The target is a histidine kinase from an Alphaproteobacteria bacterium.

Target sequence: MTKFLLSADNPKGWKLEDLLLQLQNDIVTKMARISADQRPEARIVFQNNIDIISMISECHRKAVESQKILESLGPSPGSTGAPRIGTDD

Starting nanobody, numbered sequentially along the chain: QVQLQESGGGLVQAGSSLRLACAATGSNFRILLTGWYRQAPGKQRGMVAIILILGTTDYADSVKGRFTISRDNAKNTVYLQMNSLKPEDTATYYCHAIVSDRGLRRYQGDEYWGQGTQVTVSS

Computed backbone of the complex, before any changes:
């Protein structure tokens, strides 16, 4: 199974907030290629991508909030390490 | 509704610089993406530069290193600094924005375009 996110099992993975930004940038680049296409089907796809960008922005806000909360907590009870989600530890 | 107003175009000689500005006005919106597109006669409109809400930028290969997009969030204004202008940069430059509502429709985006500003670069 392919893992994308940074974890103990995937130390070269992405922080969630960074992956969301990269995905959004890729979508925007793709949208630029069809922005002038006036065919009705292309306009539907374009609008769907606009909506997806809006949704990713909301996901990113949540991911940043979660990372800030984790950074404020310190190590879990019974743990010997720092929180690892969304940081480069 | 959102309105986009471009300014800063004109006629310049090759090698010169221009700075375009695009001011966004309206109420209760959040800009997710803004950018500049250009269209020369007989060509399709193409992306020049874009900037996302969190500051990520992208450029067309033909303008990398010469053009810089920037944003003033307090003024809801995006700028395109165009340096080392070439005759092939001659086009109508359009401001483009994708926005969302800050309220119940925050998961839906809308697209807006400016009316365009002409940039002409003579050799």
């Amino acid at each position: 199974m392919t893992k994308f996110l940074l974890s103990a099992d995937n130390p070269k993975g992405w922080k969630l907030e960074d992956l969301l930004l990269q995905l959004q940038n890729d979508i925007v680049t793709k949208m630029a290629r069809i922005s002038a296409d006036q065919r009705p089907e292309a306009r539907i796809v374009f609008q769907n991508n606009i909506d997806i960008i809006s949704m990713i922005s909301e996901c990113h806000r949540k991911a940043v909030e979660s990372q800030k909360i984790l950074e404020s907590l310190g190590p879990s009870p019974g743990s010997t390490g720092a929180p690892r989600i969304g940081t480069d530890d | 509704q959102v309105q986009l107003q471009e300014s800063g175009g004109g006629l310049v000689q090759a090698g010169s610089s221009l700075r375009l500005a695009c001011a966004a006005t309206g109420s209760n919106f959040r800009i997710l993406l803004t950018g500049w597109y250009r269209q020369a006669p007989g060509k399709q409109r193409g992306m020049v530069a874009i900037i996302l809400i969190l500051g990520t930028t992208d450029y067309a290969d033909s303008v990398k290193g010469r053009f810089t997009i920037s944003r003033d969030n307090a003024k809801n204004t995006v700028y395109l600094q165009m340096n080392s202008l070439k005759p092939e940069d001659t086009a109508t430059y359009y401001c483009h924005a994708i926005v969302s509502d800050r309220g119940l429709r925050r998961y839906q985006g809308d697209e807006y375009w400016g009316q365009g500003t002409q940039v002409t670069v003579s050799s």

All structures here are computed, so every binding effect is a prediction rather than a measurement.

Problem: Could L54I/R106Y/G109S cost the binder some of its grip on the target?

Solution: Yes, the predicted grip loosens. These replacements rebranch a leucine in CDR2, and remove a charge and a flexible glycine from CDR3. Neither this design nor the start settles into a reliable pose, so contacts cannot explain the loss. The start remains the running best.

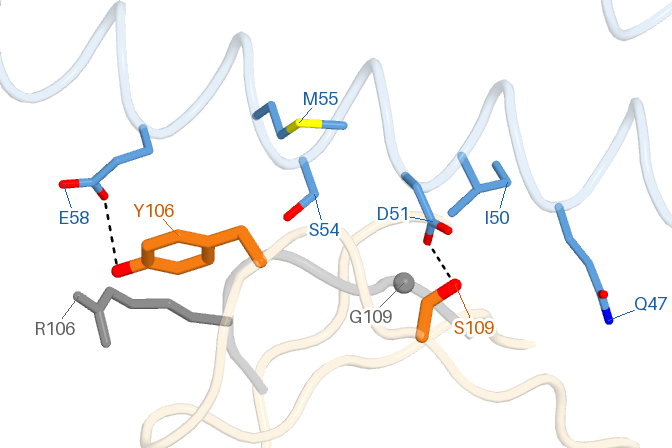
G109S and R106Y near target Ile50, Ser54 and Glu58, with old side chains gray, new ones orange and target residues blue. The close-ups each come from a single predicted structure, whose polar contacts are dashed; only those that persist from model to model count as bonds in the text.

Problem: What binding outcome is expected from H96M/G109H/D110F, relative to the running best?

Solution: Binding is likely impaired. CDR3 gains bulk and loses an acid, but its placement on the target stays uncertain and no cause can be assigned.

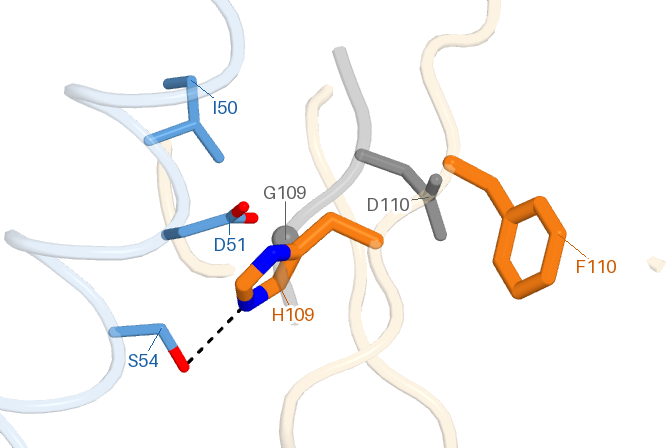
G109H and D110F near target Ile50, Asp51 and Ser54.

Problem: Does L33R/T56I/G109N leave the binder binding better or worse?

Solution: Worse, by prediction. CDR1 gains a charge, CDR2 loses a hydroxyl and CDR3 gains an amide, again with no dependable interface to interpret.

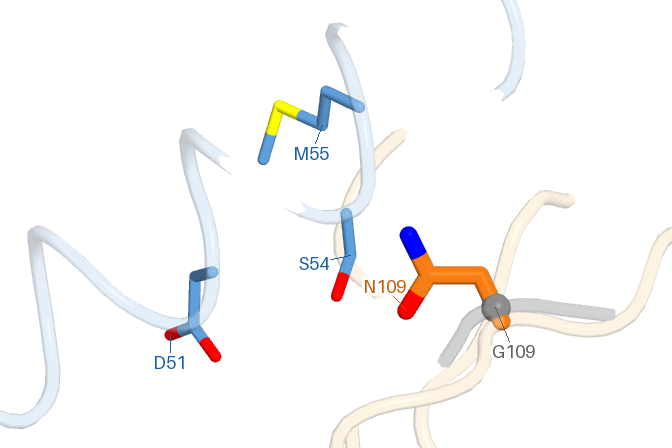
G109N near target Asp51, Ser54 and Met55, with the designs superimposed.

Problem: What is the impact of I98V/Q108Y on binding strength?

Solution: Predicted strength is about unchanged. Trimming one CDR3 side chain and making another aromatic leaves the pose unresolved, and neither replacement is kept.

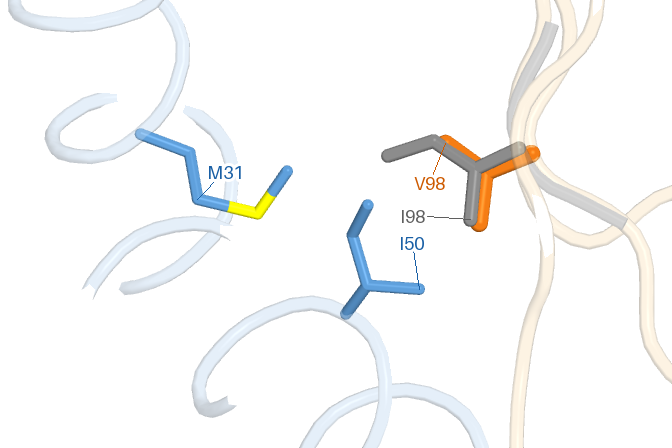
I98V near target Met31 and Ile50.

Problem: If T56Q/E111N went into the binder, would the complex be more or less stable?

Solution: Less stable, in the model. Amides replace a CDR2 hydroxyl and a CDR3 acid, but the docking is too uncertain to say why this hurts.

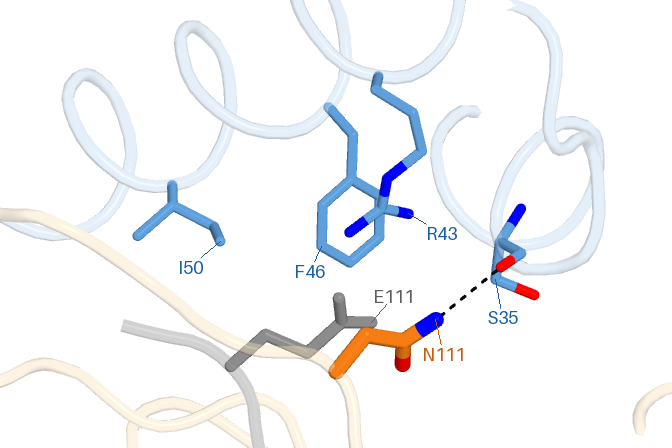
E111N near target Ser35, Arg43, Phe46 and Ile50.

Problem: Does R30I/I98K weaken binding?

Solution: Yes, it is predicted to. CDR1 trades a positive charge for a hydrophobic side chain, and CDR3 does the reverse. There are still no trustworthy contacts, and the start remains the running best.

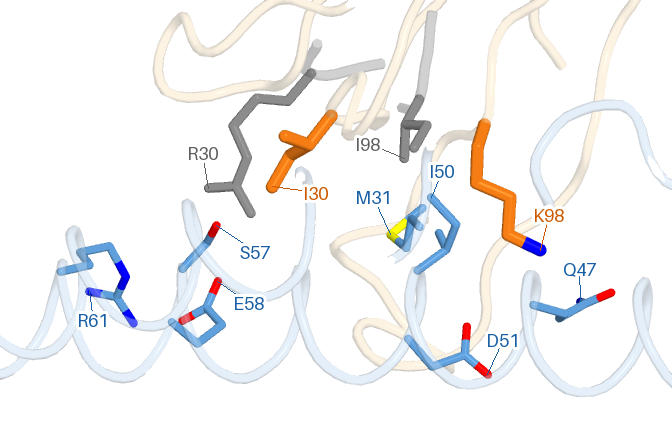
I98K and R30I with target residues including Met31, Ile50 and Glu58.

Problem: Could L52T/R106L loosen the binder's grip?

Solution: No, the predicted grip tightens greatly, and this becomes the running best. A well-defined pose appears, in which the binder's Thr52, in CDR2, rests against the target's helical Asn25 and hydrogen-bonds to it. Threonine offers that amide a hydroxyl, which leucine cannot.

Leu106, in CDR3, makes no consistent contact, though removing the arginine's charge may matter too. Arriving together, the replacements share the credit.

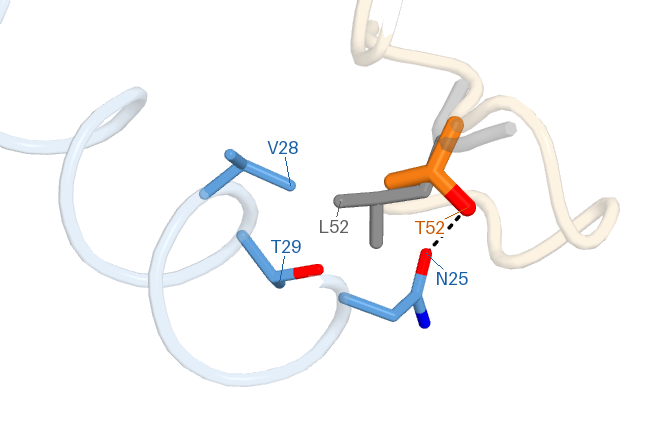
L52T near target Asn25, Val28 and Thr29, with the designs superimposed.

Problem: How is T52I/L54I expected to bind relative to the running best?

Solution: Binding is likely much impaired, and the pose dissolves. Isoleucine branches like threonine but lacks the hydroxyl with which binder Thr52 bonds to target Asn25. Nearby in CDR2, Leu54 lies against target Leu21, Gln22 and Asn25, a fit that rebranching could spoil. Either change may be responsible.

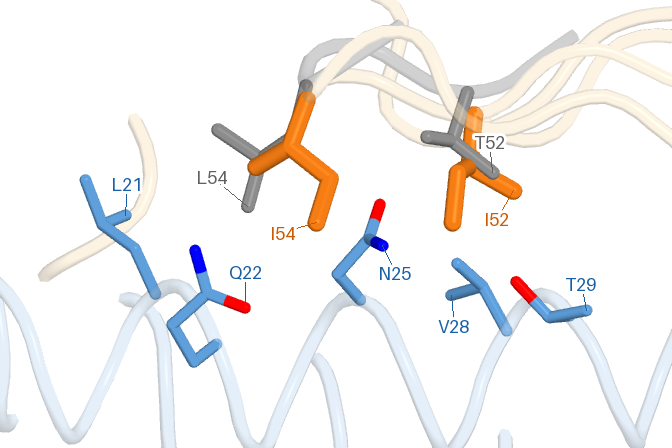
L54I and T52I near target Leu21, Gln22 and Asn25, with the designs superimposed.

Problem: With D58I/R105A, does the binder bind better or worse?

Solution: Far worse, by prediction, with no reliable pose. In the running best, CDR2's Asp58 forms a salt bridge with target Arg33, which isoleucine cannot do. CDR3's Arg105 sits near target Arg61, so alanine might relieve repulsion. Any such relief is outweighed, plausibly by the lost salt bridge.

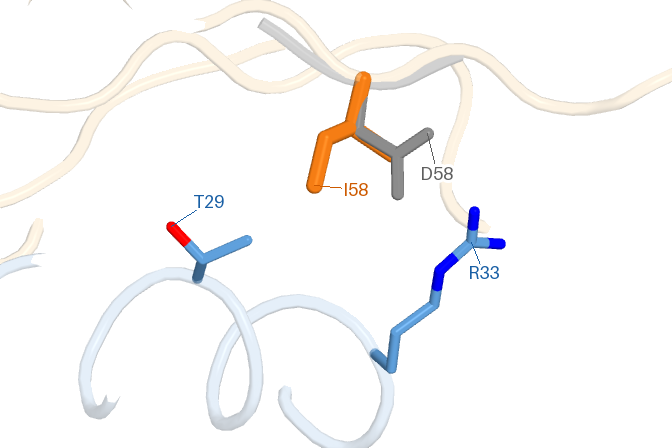
D58I near target Thr29 and Arg33, with the designs superimposed.

Problem: What does T52I/Y59L/I98R do to binding strength?

Solution: Predicted strength falls sharply, and the placement becomes uncertain. The binder again loses the hydroxyl that bonds to target Asn25. In CDR3, a charged arginine replaces Ile98, which nestles against the target's hydrophobic Met31 and Phe46. Both changes look costly, whereas CDR2's Tyr59 only grazes target Arg33, but their effects cannot be separated.

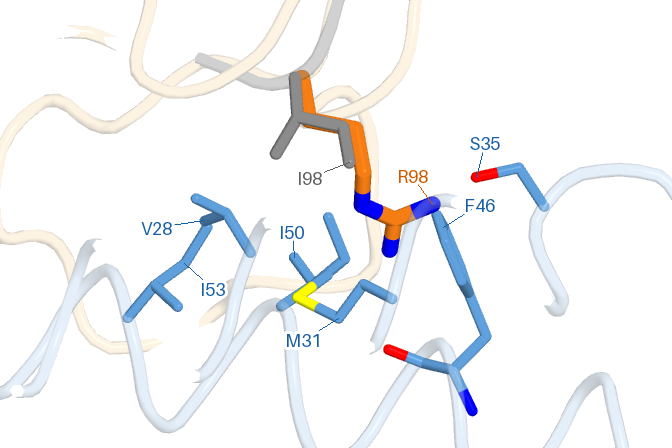
I98R near target Val28, Met31 and Phe46, with the designs superimposed.

Problem: Would I53L make the complex more or less stable?

Solution: The modelled complex is about equally stable. The binder's Ile53, in CDR2, only brushes target Asn25, and leucine makes no lasting contact, so little seems to be at stake. Binder Leu33 also slips off target Ala32 without evident cost. The replacement is not kept.

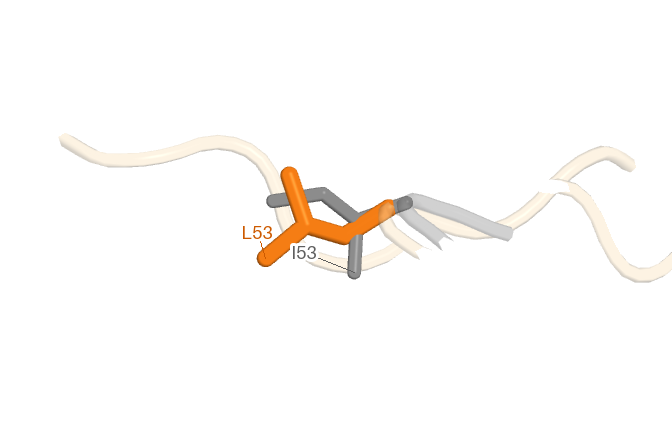
I53L, with no target residue close enough to be drawn.

Problem: Does L33M/T56N weaken binding?

Solution: No, predicted binding looks unaffected. Each replacement preserves a role: in CDR1, methionine covers target Val28 and Ala32 as leucine does, and in CDR2, asparagine keeps threonine's hydrogen bond to target Asn25.

Binder Ile50 now meets target Thr29, and binder His96 touches and hydrogen-bonds to target Ser35, yet these additions bring no clear gain. The running best stays L52T/R106L.

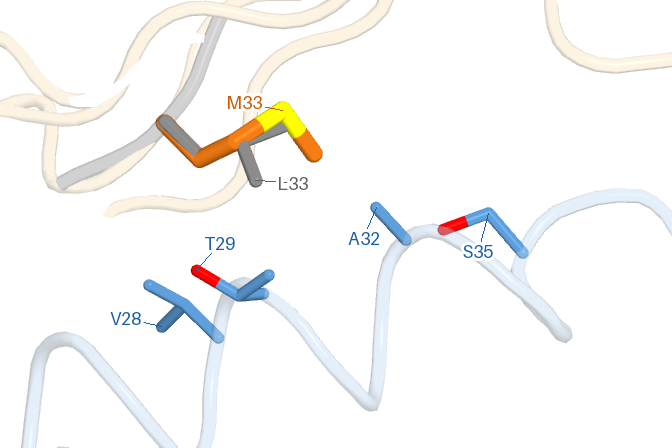
L33M near target Val28, Thr29, Ala32 and Ser35.

Problem: Could I53T/D58E cost the binder some of its grip?

Solution: Yes, the predicted grip loosens greatly, and the pose is lost. Glutamate keeps the charge of binder Asp58 but reaches farther, which may misalign the salt bridge with target Arg33. Binder Ile53 has little target contact, but a polar threonine there could alter the shape of CDR2, so the blame remains open.

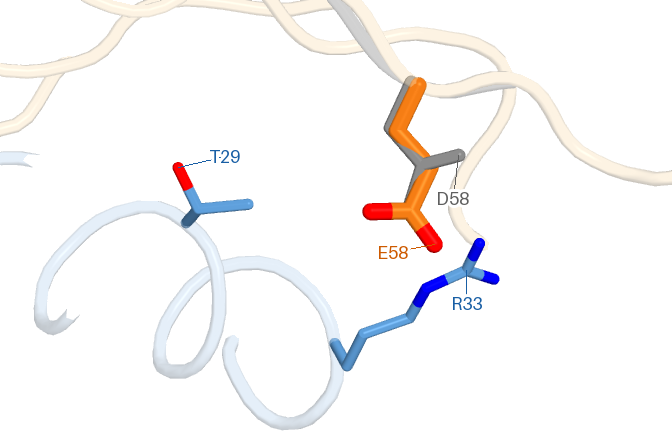
D58E near target Thr29 and Arg33, with the designs superimposed.

Problem: What outcome is expected from Y107L/G109A/E111D, relative to the running best?

Solution: Binding is likely improved, and these CDR3 replacements all enter the running best. Binder Tyr107 only skims target Ser54, whereas Leu107 sits against target Ser57. Binder Gly109 brushes target Ile50 and Ser54, whereas Ala109 presses on target Ile53 and Ser54 and makes a backbone hydrogen bond to that serine. The shorter Asp111 stays against target Phe46 but gives up glutamate's salt bridge with target Arg43.

Elsewhere, binder Ile98 reaches target Val28 and framework Trp113 reaches target Ala36, while binder Leu32 leaves target Ile53. A snugger fit of CDR3 along the helix may outweigh the losses, though no single replacement can be credited.

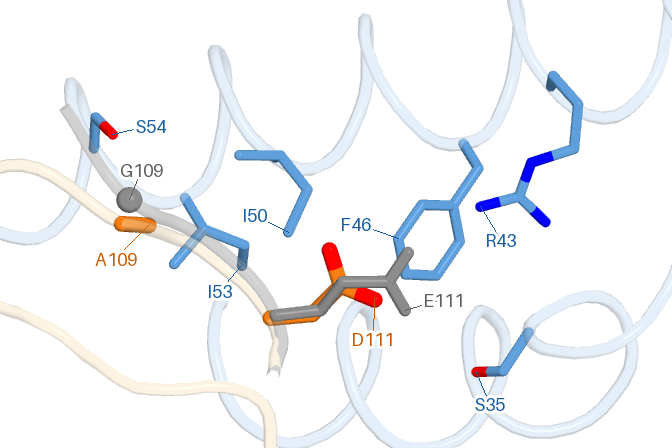
G109A and E111D near target Arg43, Phe46, Ile53 and Ser54.

Problem: Does L54N/I98V leave binding better or worse?

Solution: Far worse, in the model, with no settled pose. Polar asparagine replaces the binder leucine lying on target Gln22 and Asn25, and valine shortens the side chain covering target Val28, Met31 and Phe46. Either could loosen the packing. The earlier neutral result with I98V/Q108Y does not clear valine, since that design has no defined interface to lose.

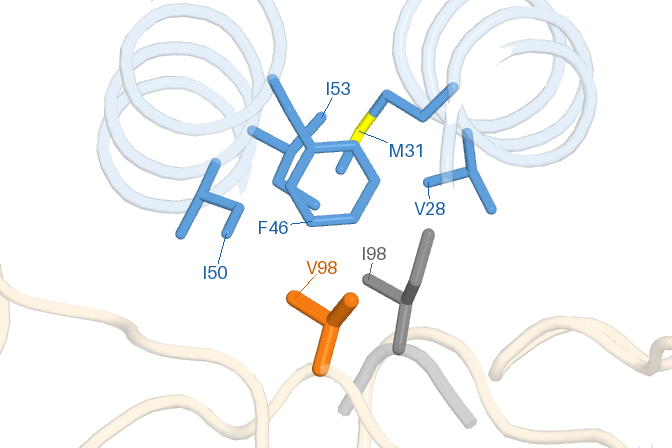
I98V near target Val28, Met31 and Phe46.

Problem: What is the impact of S100L on binding strength?

Solution: Predicted strength increases, and the replacement is kept. CDR3's Ser100 hardly reaches target Ser57, while the larger leucine lies against it, probably burying more surface. Binder Arg105 also gains a backbone hydrogen bond to target Arg61, although Ile98 loses its packing on target Phe46, and Ala109 its packing on target Ser54. As a lone replacement, S100L accounts for the net gain.

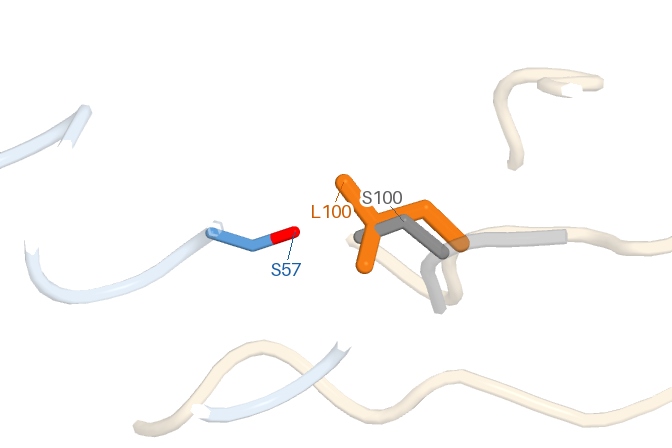
S100L beside target Ser57.

The best design overall carries L52T/S100L/R106L/Y107L/G109A/E111D. It has a confidently modelled interface and is predicted to bind far better than the start.

Final sequence: QVQLQESGGGLVQAGSSLRLACAATGSNFRILLTGWYRQAPGKQRGMVAIITILGTTDYADSVKGRFTISRDNAKNTVYLQMNSLKPEDTATYYCHAIVLDRGLRLLQADDYWGQGTQVTVSS

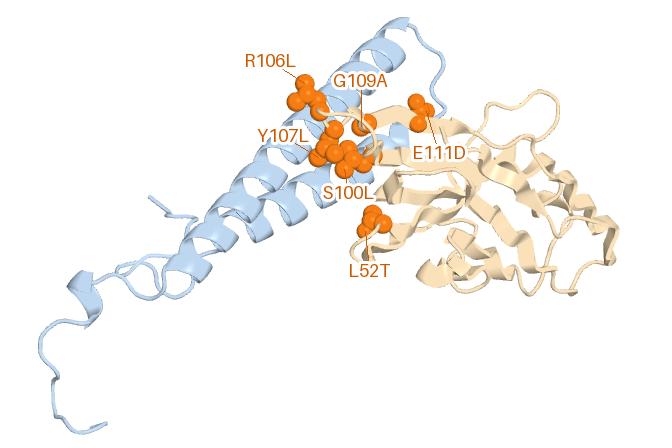
The whole final complex, with the target pale blue, the binder pale orange and side chains that differ from the start as orange spheres.

What does this target want from a binder? Around target Asn25, the predictions favor small hydrogen-bonding side chains, threonine at binder position 52 and threonine or asparagine at 56, with Leu54 lying alongside. Target Arg33 is best met by binder Asp58.

Target Val28, Met31 and Ala32 suit hydrophobic cover from binder Leu32, leucine or methionine at 33, Ile50 and Ile98. The target's loop at Ser35 and Ala36 rests against binder His96 and framework Tyr37, Arg45 and Trp113, with Tyr37 supplying hydrogen bonds.

Along the target helix from Phe46 to Arg61, the predictions favor aliphatic side chains in CDR3: leucines at 100, 106 and 107 over target Ser57, Glu58 and Arg61, and a small Ala109 against target Ile53. Backbone hydrogen bonds and binder Asp111, on target Phe46, complete this surface.

The predictions argue against isoleucine at binder position 52, replacing Leu54 or Asp58 even conservatively, and charging or shortening Ile98. Each of these warnings comes from combined replacements, so none is established for one position alone.